The target is the bacterial plasmid stabilization system protein ParE.

Target sequence: MILSWKKQKKDIQNILKMKIEWTLVSKDDYWNNIEYLESRWSETEVLNFINEVDHSLNLLLKNNIIFKESDYKNVYKLVIIKQITMYYSIENETIYLLRFWNNYQDLNTFKLK

Starting binder sequence: MPSREEAREELKEAYEELEKLLKKLIKEEKSGGGNKKSNKKMKRYIKYIRRAAILIKAGIVIYA

Predicted starting complex, target first:
């Protein structure tokens, strides 16, 4: 009985094994937003962004986040920090990170460089 | 070549060692009675080391 329960638990964990896939656009967005936060905000806000991304990805991998659909079909969004929203999709047990959108860019002329 | 998981662990260890060093340097900077020029240089080194640690931490997230 105890051995069967341990085997069943391990099989469930293997089925729920999700992974994160960073698209090239999401990687570029991640680093560009770090540069934005450093130049326009503060080092504290940079660290806050990094920690919140890490925390959010861990919650997604554990299925602990309630998905909030975006205006785009099959695309979900999650506010990481007030300045930045993450867009992602889920297919075949893989979470595809699509964008890290700067929520303030529409309020300003988008010329940081 | 280390595996992806081994590289992630090495980066985590490097980050932790940098954080230890930062704490030690900050404590020495606050308790040090050096001249203004030496304290200014120490603050600049702390700033650069902190930025490096932050960027390493940012890179570790991508390996998650």
């Amino acid at each position: 009985m105890i051995l069967s329960w341990k085997k069943q638990k391990k099989d469930i964990q293997n089925i729920l094994k999700m992974k994160i896939e960073w698209t090239l656009v999401s990687k570029d967005d991640y680093w560009n937003n770090i540069e934005y936060l450093e130049s326009r905000w503060s080092e504290t806000e940079v660290l806050n962004f990094i920690n919140e991304v890490d925390h959010s990805l861990n919650l997604l991998l554990k299925n602990n986040i309630i998905f909030k659909e975006s205006d785009y079909k099959n695309v979900y969004k999650l506010v990481i920090i007030k300045q930045i929203t993450m867009y992602y999709s889920i297919e075949n047990e893989t979470i595809y990170l699509l964008r890290f959108w700067n929520n303030y860019q529409d309020l300003n002329t988008f010329k940081l460089k | 070549m280390p595996s992806r998981e081994e590289a992630r662990e090495e980066l985590k260890e490097a980050y932790e060692e940098l954080e230890k060093l930062l704490k030690k340097l900050i404590k020495e900077e606050k308790s040090g009675g050096g001249n203004k020029k030496s304290n200014k240089k120490m603050k600049r080194y702390i700033k650069y080391i902190r930025r490096a640690a932050i960027l390493i931490k940012a890179g570790i997230v991508i390996y998650a």

All structures and effects described here come from a structure prediction model, and real binding may differ.

The first mutant combines K47E and V61D, and its predicted affinity is much lower. The binder's Lys47 has no lasting contact with ParE, whereas Val61, in the second helix, rests against the target's Val53 and Asp54. The mutant cannot be placed reliably. An aspartate at 61 would face another carboxylate and a hydrophobic side chain, a plausible cause, although the charge reversal at 47 may contribute.

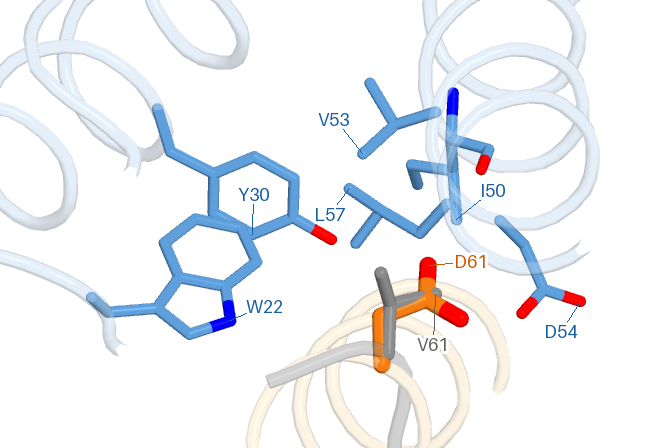
V61D overlaid on the parent's pose near target Val53 and Asp54, with the old side chain gray, the new one orange and target residues blue. Here and below, any dashes link polar atoms that lie close in one sampled model; the text counts only contacts that most of the models share.

A58E with I62V is expected to reduce affinity sharply. In the parent sequence, Ala58 nestles among ParE's Tyr30, Trp31 and Ile50 and makes a backbone hydrogen bond to Tyr30, while Ile62 lies against Trp22, Tyr30 and Trp31. No dependable pose remains. Glutamate brings bulk and charge to a hydrophobic site and valine shortens the reach to the rings, so either could be responsible.

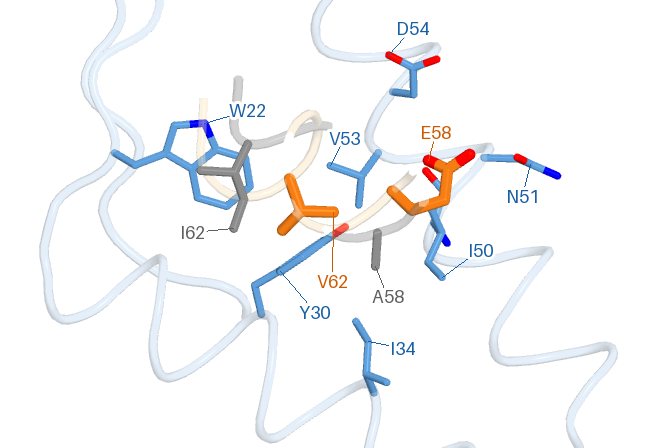
A58E and I62V overlaid on the parent's pose, near target Trp22, Tyr30 and Ile50.

With A58L alone, predicted affinity is far lower. The model finds no convincing replacement for alanine's fit against the target's Tyr30, Trp31 and Ile50. Leucine is hydrophobic enough for these neighbours, which suggests that the site has room for little more than a methyl group.

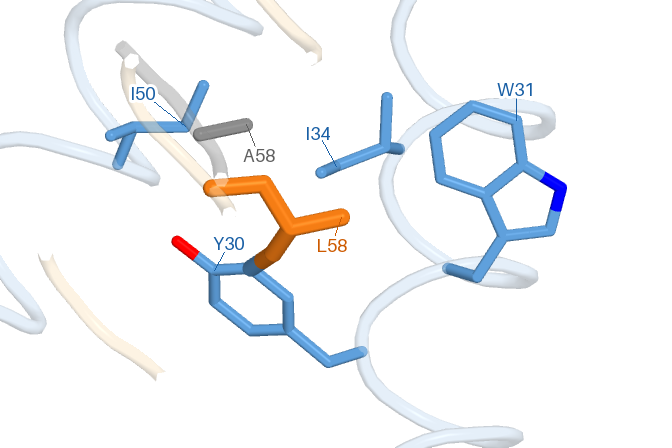
A58L beside target Tyr30, Trp31, Ile34 and Ile50.

R50Y is expected to reduce affinity. The binder's Arg50 lies along ParE's Glu43 and forms a salt bridge with it. Tyrosine cannot supply that positive charge, which may be why the mutant's placement becomes uncertain.

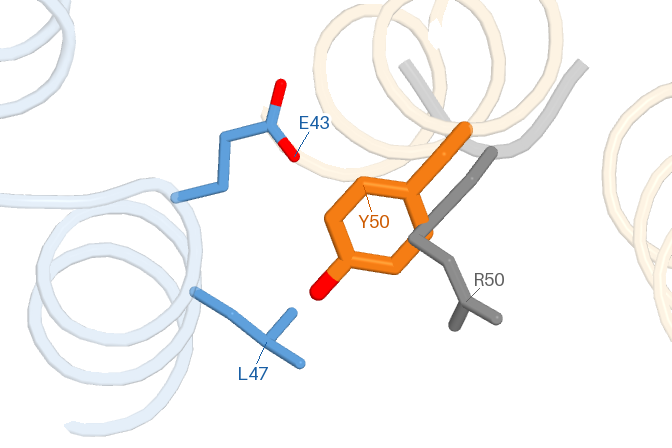
R50Y beside target Glu43 and Leu47.

Predicted affinity is essentially unchanged by K57L. The binder's Lys57 only grazes the target's Leu47, Ile50 and Asn51. Leucine settles against Ile50, but this hydrophobic contact brings no evident benefit, and lysine stays.

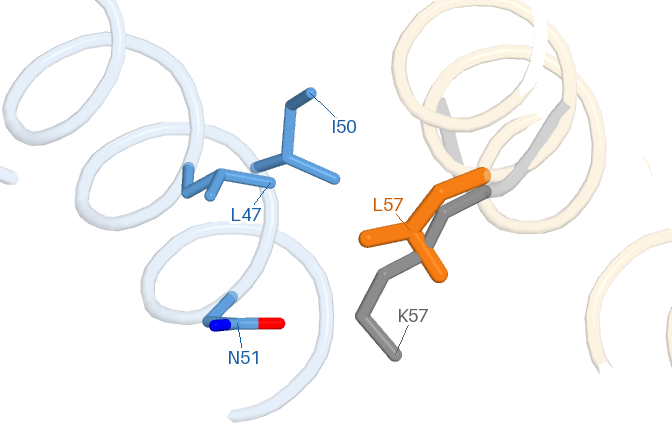
K57L beside target Leu47, Ile50 and Asn51.

For L55R with I56L, predicted affinity is higher. The binder's Leu55 merely brushes ParE's Trp31, whereas arginine, long and positively charged, forms salt bridges with Glu35 and Glu38. Binder position 56 makes no sustained contact with either side chain, so the arginine is the likelier source of the gain, though it is not tested alone. This mutant becomes the parent sequence.

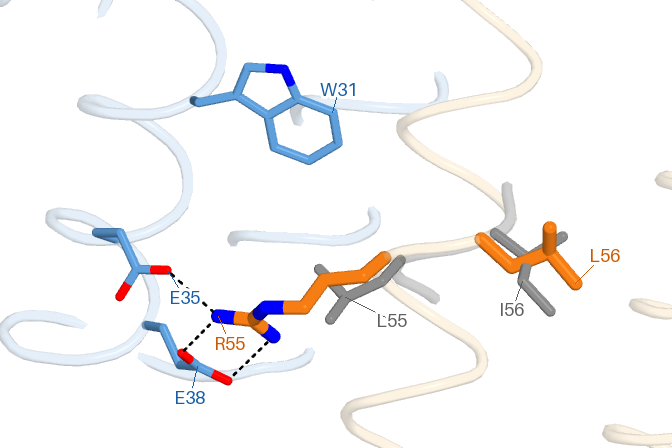
L55R and I56L, with target Trp31, Glu35 and Glu38.

I62M leaves predicted affinity about where it was. Methionine keeps isoleucine's contacts with the target's Trp22, Tyr30 and Trp31 and also reaches Lys27. The aromatic cluster seems to accept a flexible hydrophobic side chain as readily as a branched one, and Ile62 is retained.

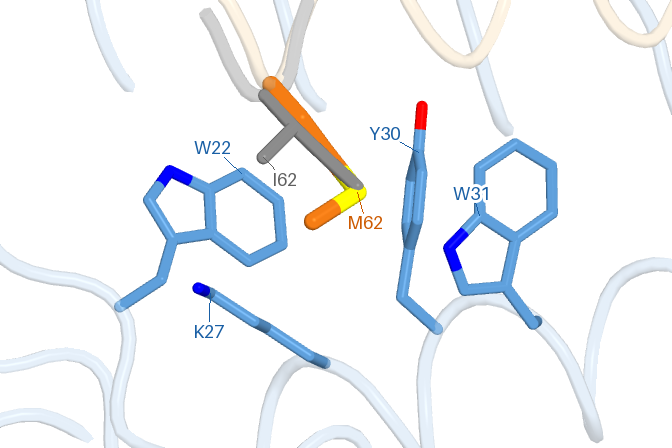
I62M among target Trp22, Lys27, Tyr30 and Trp31.

Pairing R50Y with K57V gives a much lower predicted affinity. In the current parent sequence, Arg50 pairs with ParE's Glu43 and Lys57 leans on Ile50, but the mutant has no trustworthy pose. R50Y is already unfavorable alone. Valine, a poor helix former, may add to the cost, though the parent sequence has also changed since that mutant.

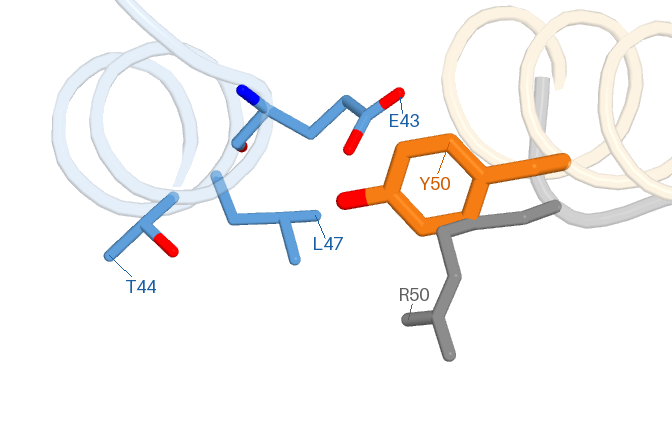
R50Y near target Glu43, Thr44 and Leu47.

G59L is expected to enhance affinity. With no side chain, the binder's Gly59 hardly meets the target's Trp31, while leucine packs against it. Covering the indole ring probably accounts for the gain, and replacing glycine may also steady the helix. Leu59 joins the parent sequence.

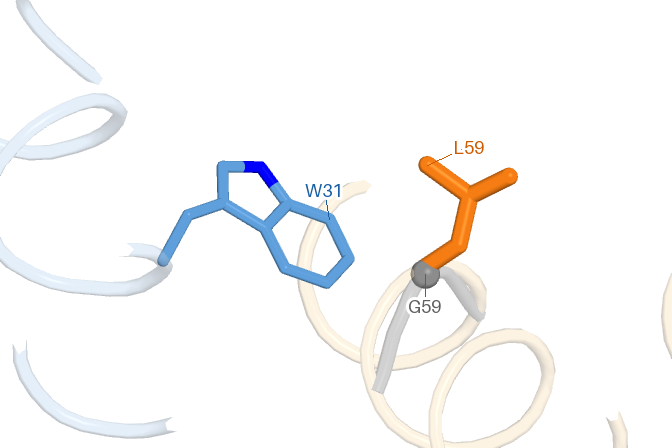
G59L beside target Trp31.

R4K has no appreciable effect on predicted affinity. This position in the binder's first helix makes no persistent contact with ParE as either residue, and the charge is conserved. The mutation is not kept.

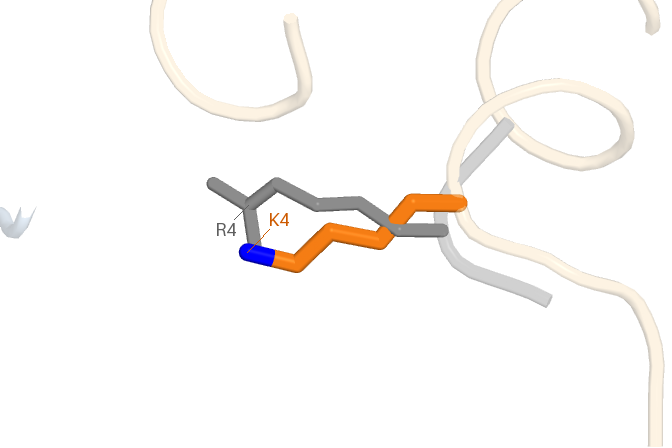
R4K, with no target residue close enough to be drawn.

Predicted affinity is lower for A58G with A64P. The binder's Gly58 preserves the backbone hydrogen bond to ParE's Tyr30 but gives up alanine's packing against Tyr30, Trp31 and Ile50. Binder Ile62 also trades its contact with Trp31 for one with Lys27. At the binder's C-terminus, proline loses alanine's faint contact with the target's Asp54. The missing methyl group at 58 is a reasonable explanation, but a cost from proline cannot be excluded.

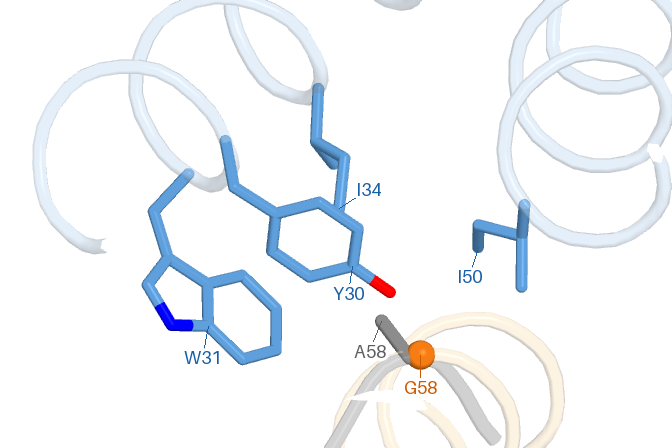
A58G beside target Tyr30, Trp31, Ile34 and Ile50.

Together, R51N and K57W are expected to reduce affinity. The binder's Arg51 lies against ParE's Glu38 and forms a salt bridge, whereas the shorter, neutral asparagine only skims Glu38 and Glu43. Trp57 improves on lysine's glancing contacts by packing against the target's Ile50 and hydrogen bonding to Asn51. These additions do not yield a net gain, and the cost cannot be assigned to one mutation.

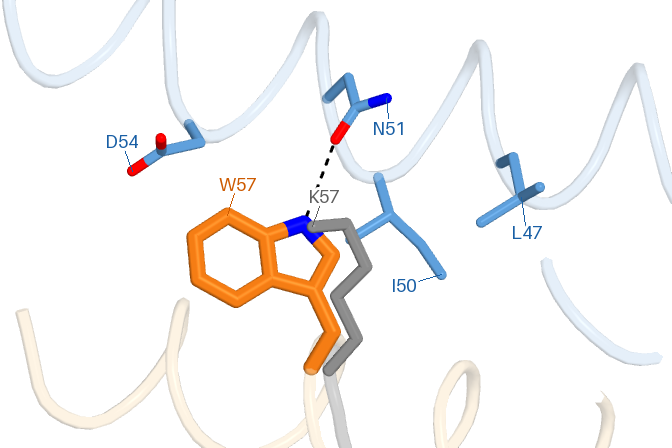
K57W beside target Leu47, Ile50, Asn51 and Asp54.

With R51K, predicted affinity stays about the same. Lysine loses the salt bridge and scarcely reaches the target's Glu38, while binder Val61 picks up a contact with Val53. That particular bridge therefore looks dispensable, at least when a positive charge remains near the glutamates. The parent sequence keeps Arg51.

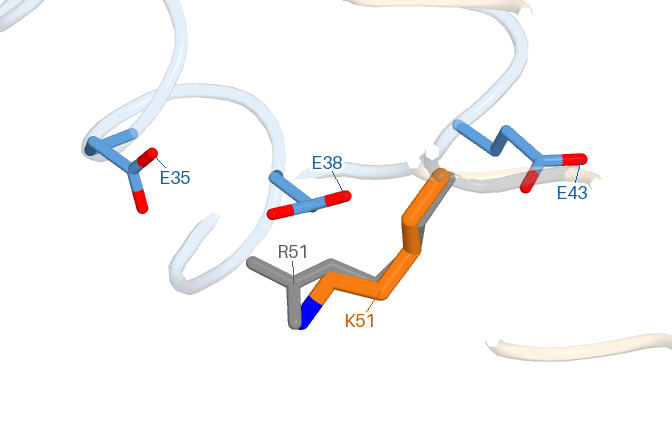
R51K near target Glu35, Glu38 and Glu43.

The mutant carrying S31A and I62Q has a far lower predicted affinity. The binder's Ser31 has no regular contact with the target, while Ile62 sits against ParE's Trp22, Tyr30 and Trp31. No reliable complex emerges. A polar amide may suit these rings less well than isoleucine, but this pair does not separate that effect from one of S31A.

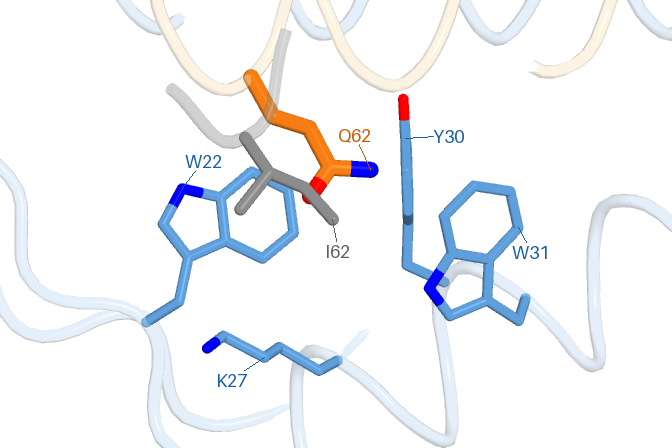
I62Q overlaid on the parent's pose, among target Trp22, Lys27, Tyr30 and Trp31.

A7I with A64I is expected to enhance affinity. Where the binder's terminal Ala64 only grazes ParE's Asp54, isoleucine reaches a largely hydrophobic patch formed by Ile20, Leu57, Asn58 and Leu61. Binder Arg8 also gains a salt bridge to Asp54, and Val61 gains packing against Val53. Binder position 7 has no steady target contact before or after. The newly covered patch is the most direct explanation, though Ile7 could help by adjusting how the binder's helices sit together. Both mutations enter the parent sequence.

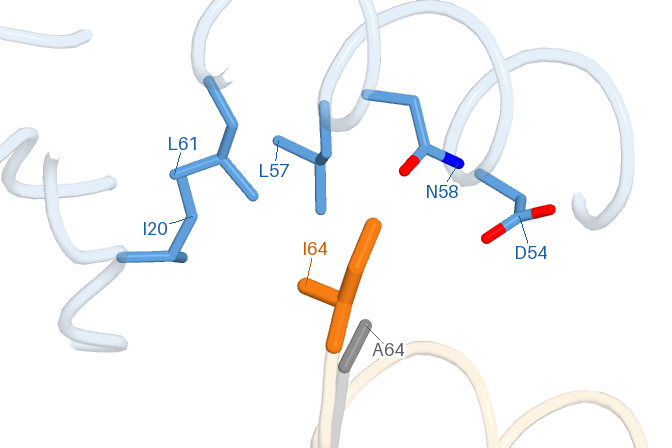
A64I beside target Ile20, Asp54, Leu57, Asn58 and Leu61.

Predicted affinity changes little when E10I accompanies I62Q. Binder position 10 stays off the interface. Gln62 still packs against the target's Trp22, Tyr30 and Trp31, but lacks the backbone hydrogen bond that Ile62 now makes to Trp22. The binder also loses the salt bridge from Arg50 to Glu43 and the contacts of Ile64 with Ile20 and Leu61. The contacts do not explain why these losses cost so little, and neither mutation is adopted.

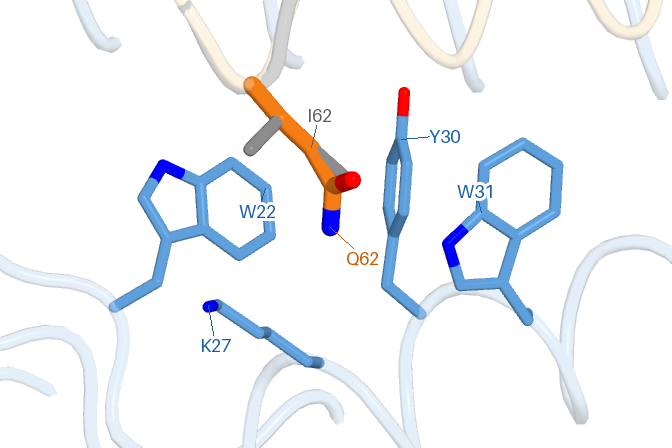
I62Q among target Trp22, Lys27, Tyr30 and Trp31.

E29L with I62Q is expected to reduce affinity greatly. Binder position 29 makes no lasting target contact either way. Here Gln62 keeps the packing and backbone hydrogen bond with ParE's Trp22 and hydrogen bonds to Trp31, but no longer packs against Tyr30 or Trp31. Binder Arg8 loses its bridge to Asp54, and Arg55 loses its hold on Trp31 and Glu38. New contacts from binder Arg51 to Glu43, and from Lys57 to Ile50 and Asn51, apparently fail to compensate. Glutamine at 62 thus seems tolerable in some sequences but unreliable, and the accompanying mutations may matter as well.

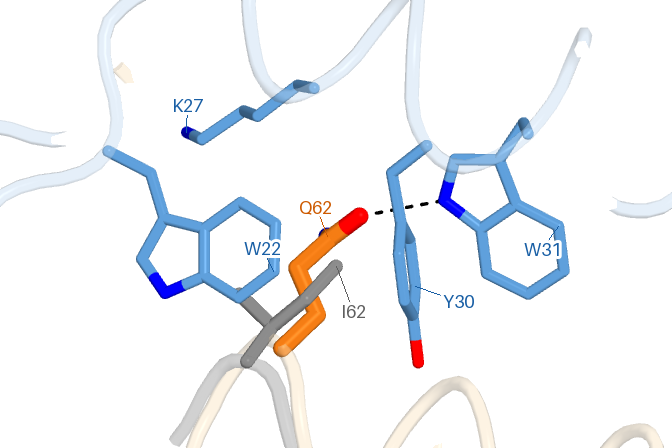
I62Q, with target Trp22, Lys27, Tyr30 and Trp31 around it.

For A58I with L59Y, predicted affinity is much lower. In the parent sequence, Ala58 fits against the target's Tyr30, Trp31 and Ile50, and Leu59 covers Trp31. The mutant cannot be positioned with confidence. Crowding at 58 would agree with the A58L result, so this mutant says little about tyrosine at 59.

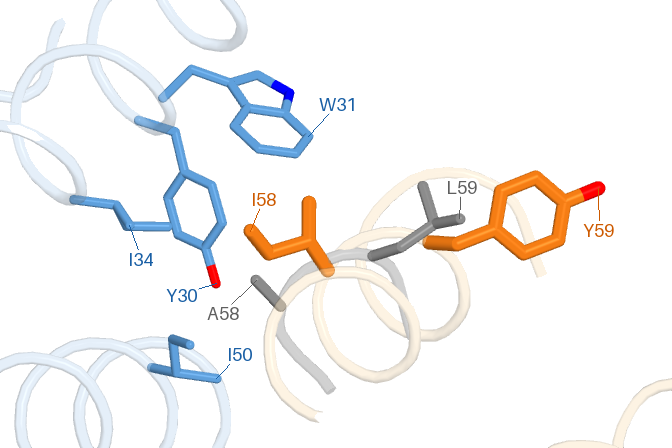
A58I and L59Y near target Tyr30, Trp31, Ile34 and Ile50.

The best design carries A7I, L55R, I56L, G59L and A64I. Its interface is modelled with confidence, and its predicted affinity is much higher than that of the starting binder.

Final binder sequence: MPSREEIREELKEAYEELEKLLKKLIKEEKSGGGNKKSNKKMKRYIKYIRRAAIRLKALIVIYI

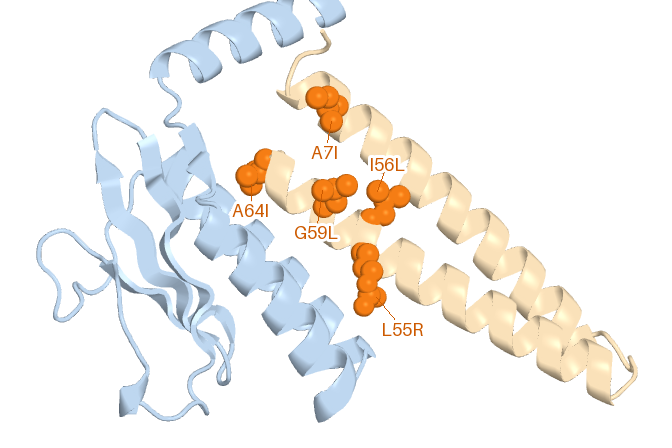
The final complex, with the target pale blue, the binder pale orange and side chains that differ from the start as orange spheres.

Against ParE, the predictions favor a helix that brings closely fitted hydrophobic side chains to Trp22, Tyr30, Trp31 and Ile50. On the binder, that means alanine at 58, leucine at 59, and isoleucine or methionine at 62. Flanking these, binder Ile54 lies against the target's Glu43 and Leu47, and Val61 against Val53 and Asp54. The favored design also extends Ile64 onto the target's patch around Ile20, Leu57 and Leu61.

Around this core, the predictions favor positive charges facing ParE's acidic residues: binder Arg50 at Glu43, Arg55 at Glu35 and Glu38, and arginine or lysine at 51 near Glu38, with Arg8 reaching Asp54 from the first helix. Extra packing at binder position 57 shows no predicted benefit. The clearest things to avoid are a larger side chain at 58 and tyrosine in place of Arg50. Glycine at 58, aspartate at 61 and glutamine at 62 also look risky, though each is seen only alongside another mutation.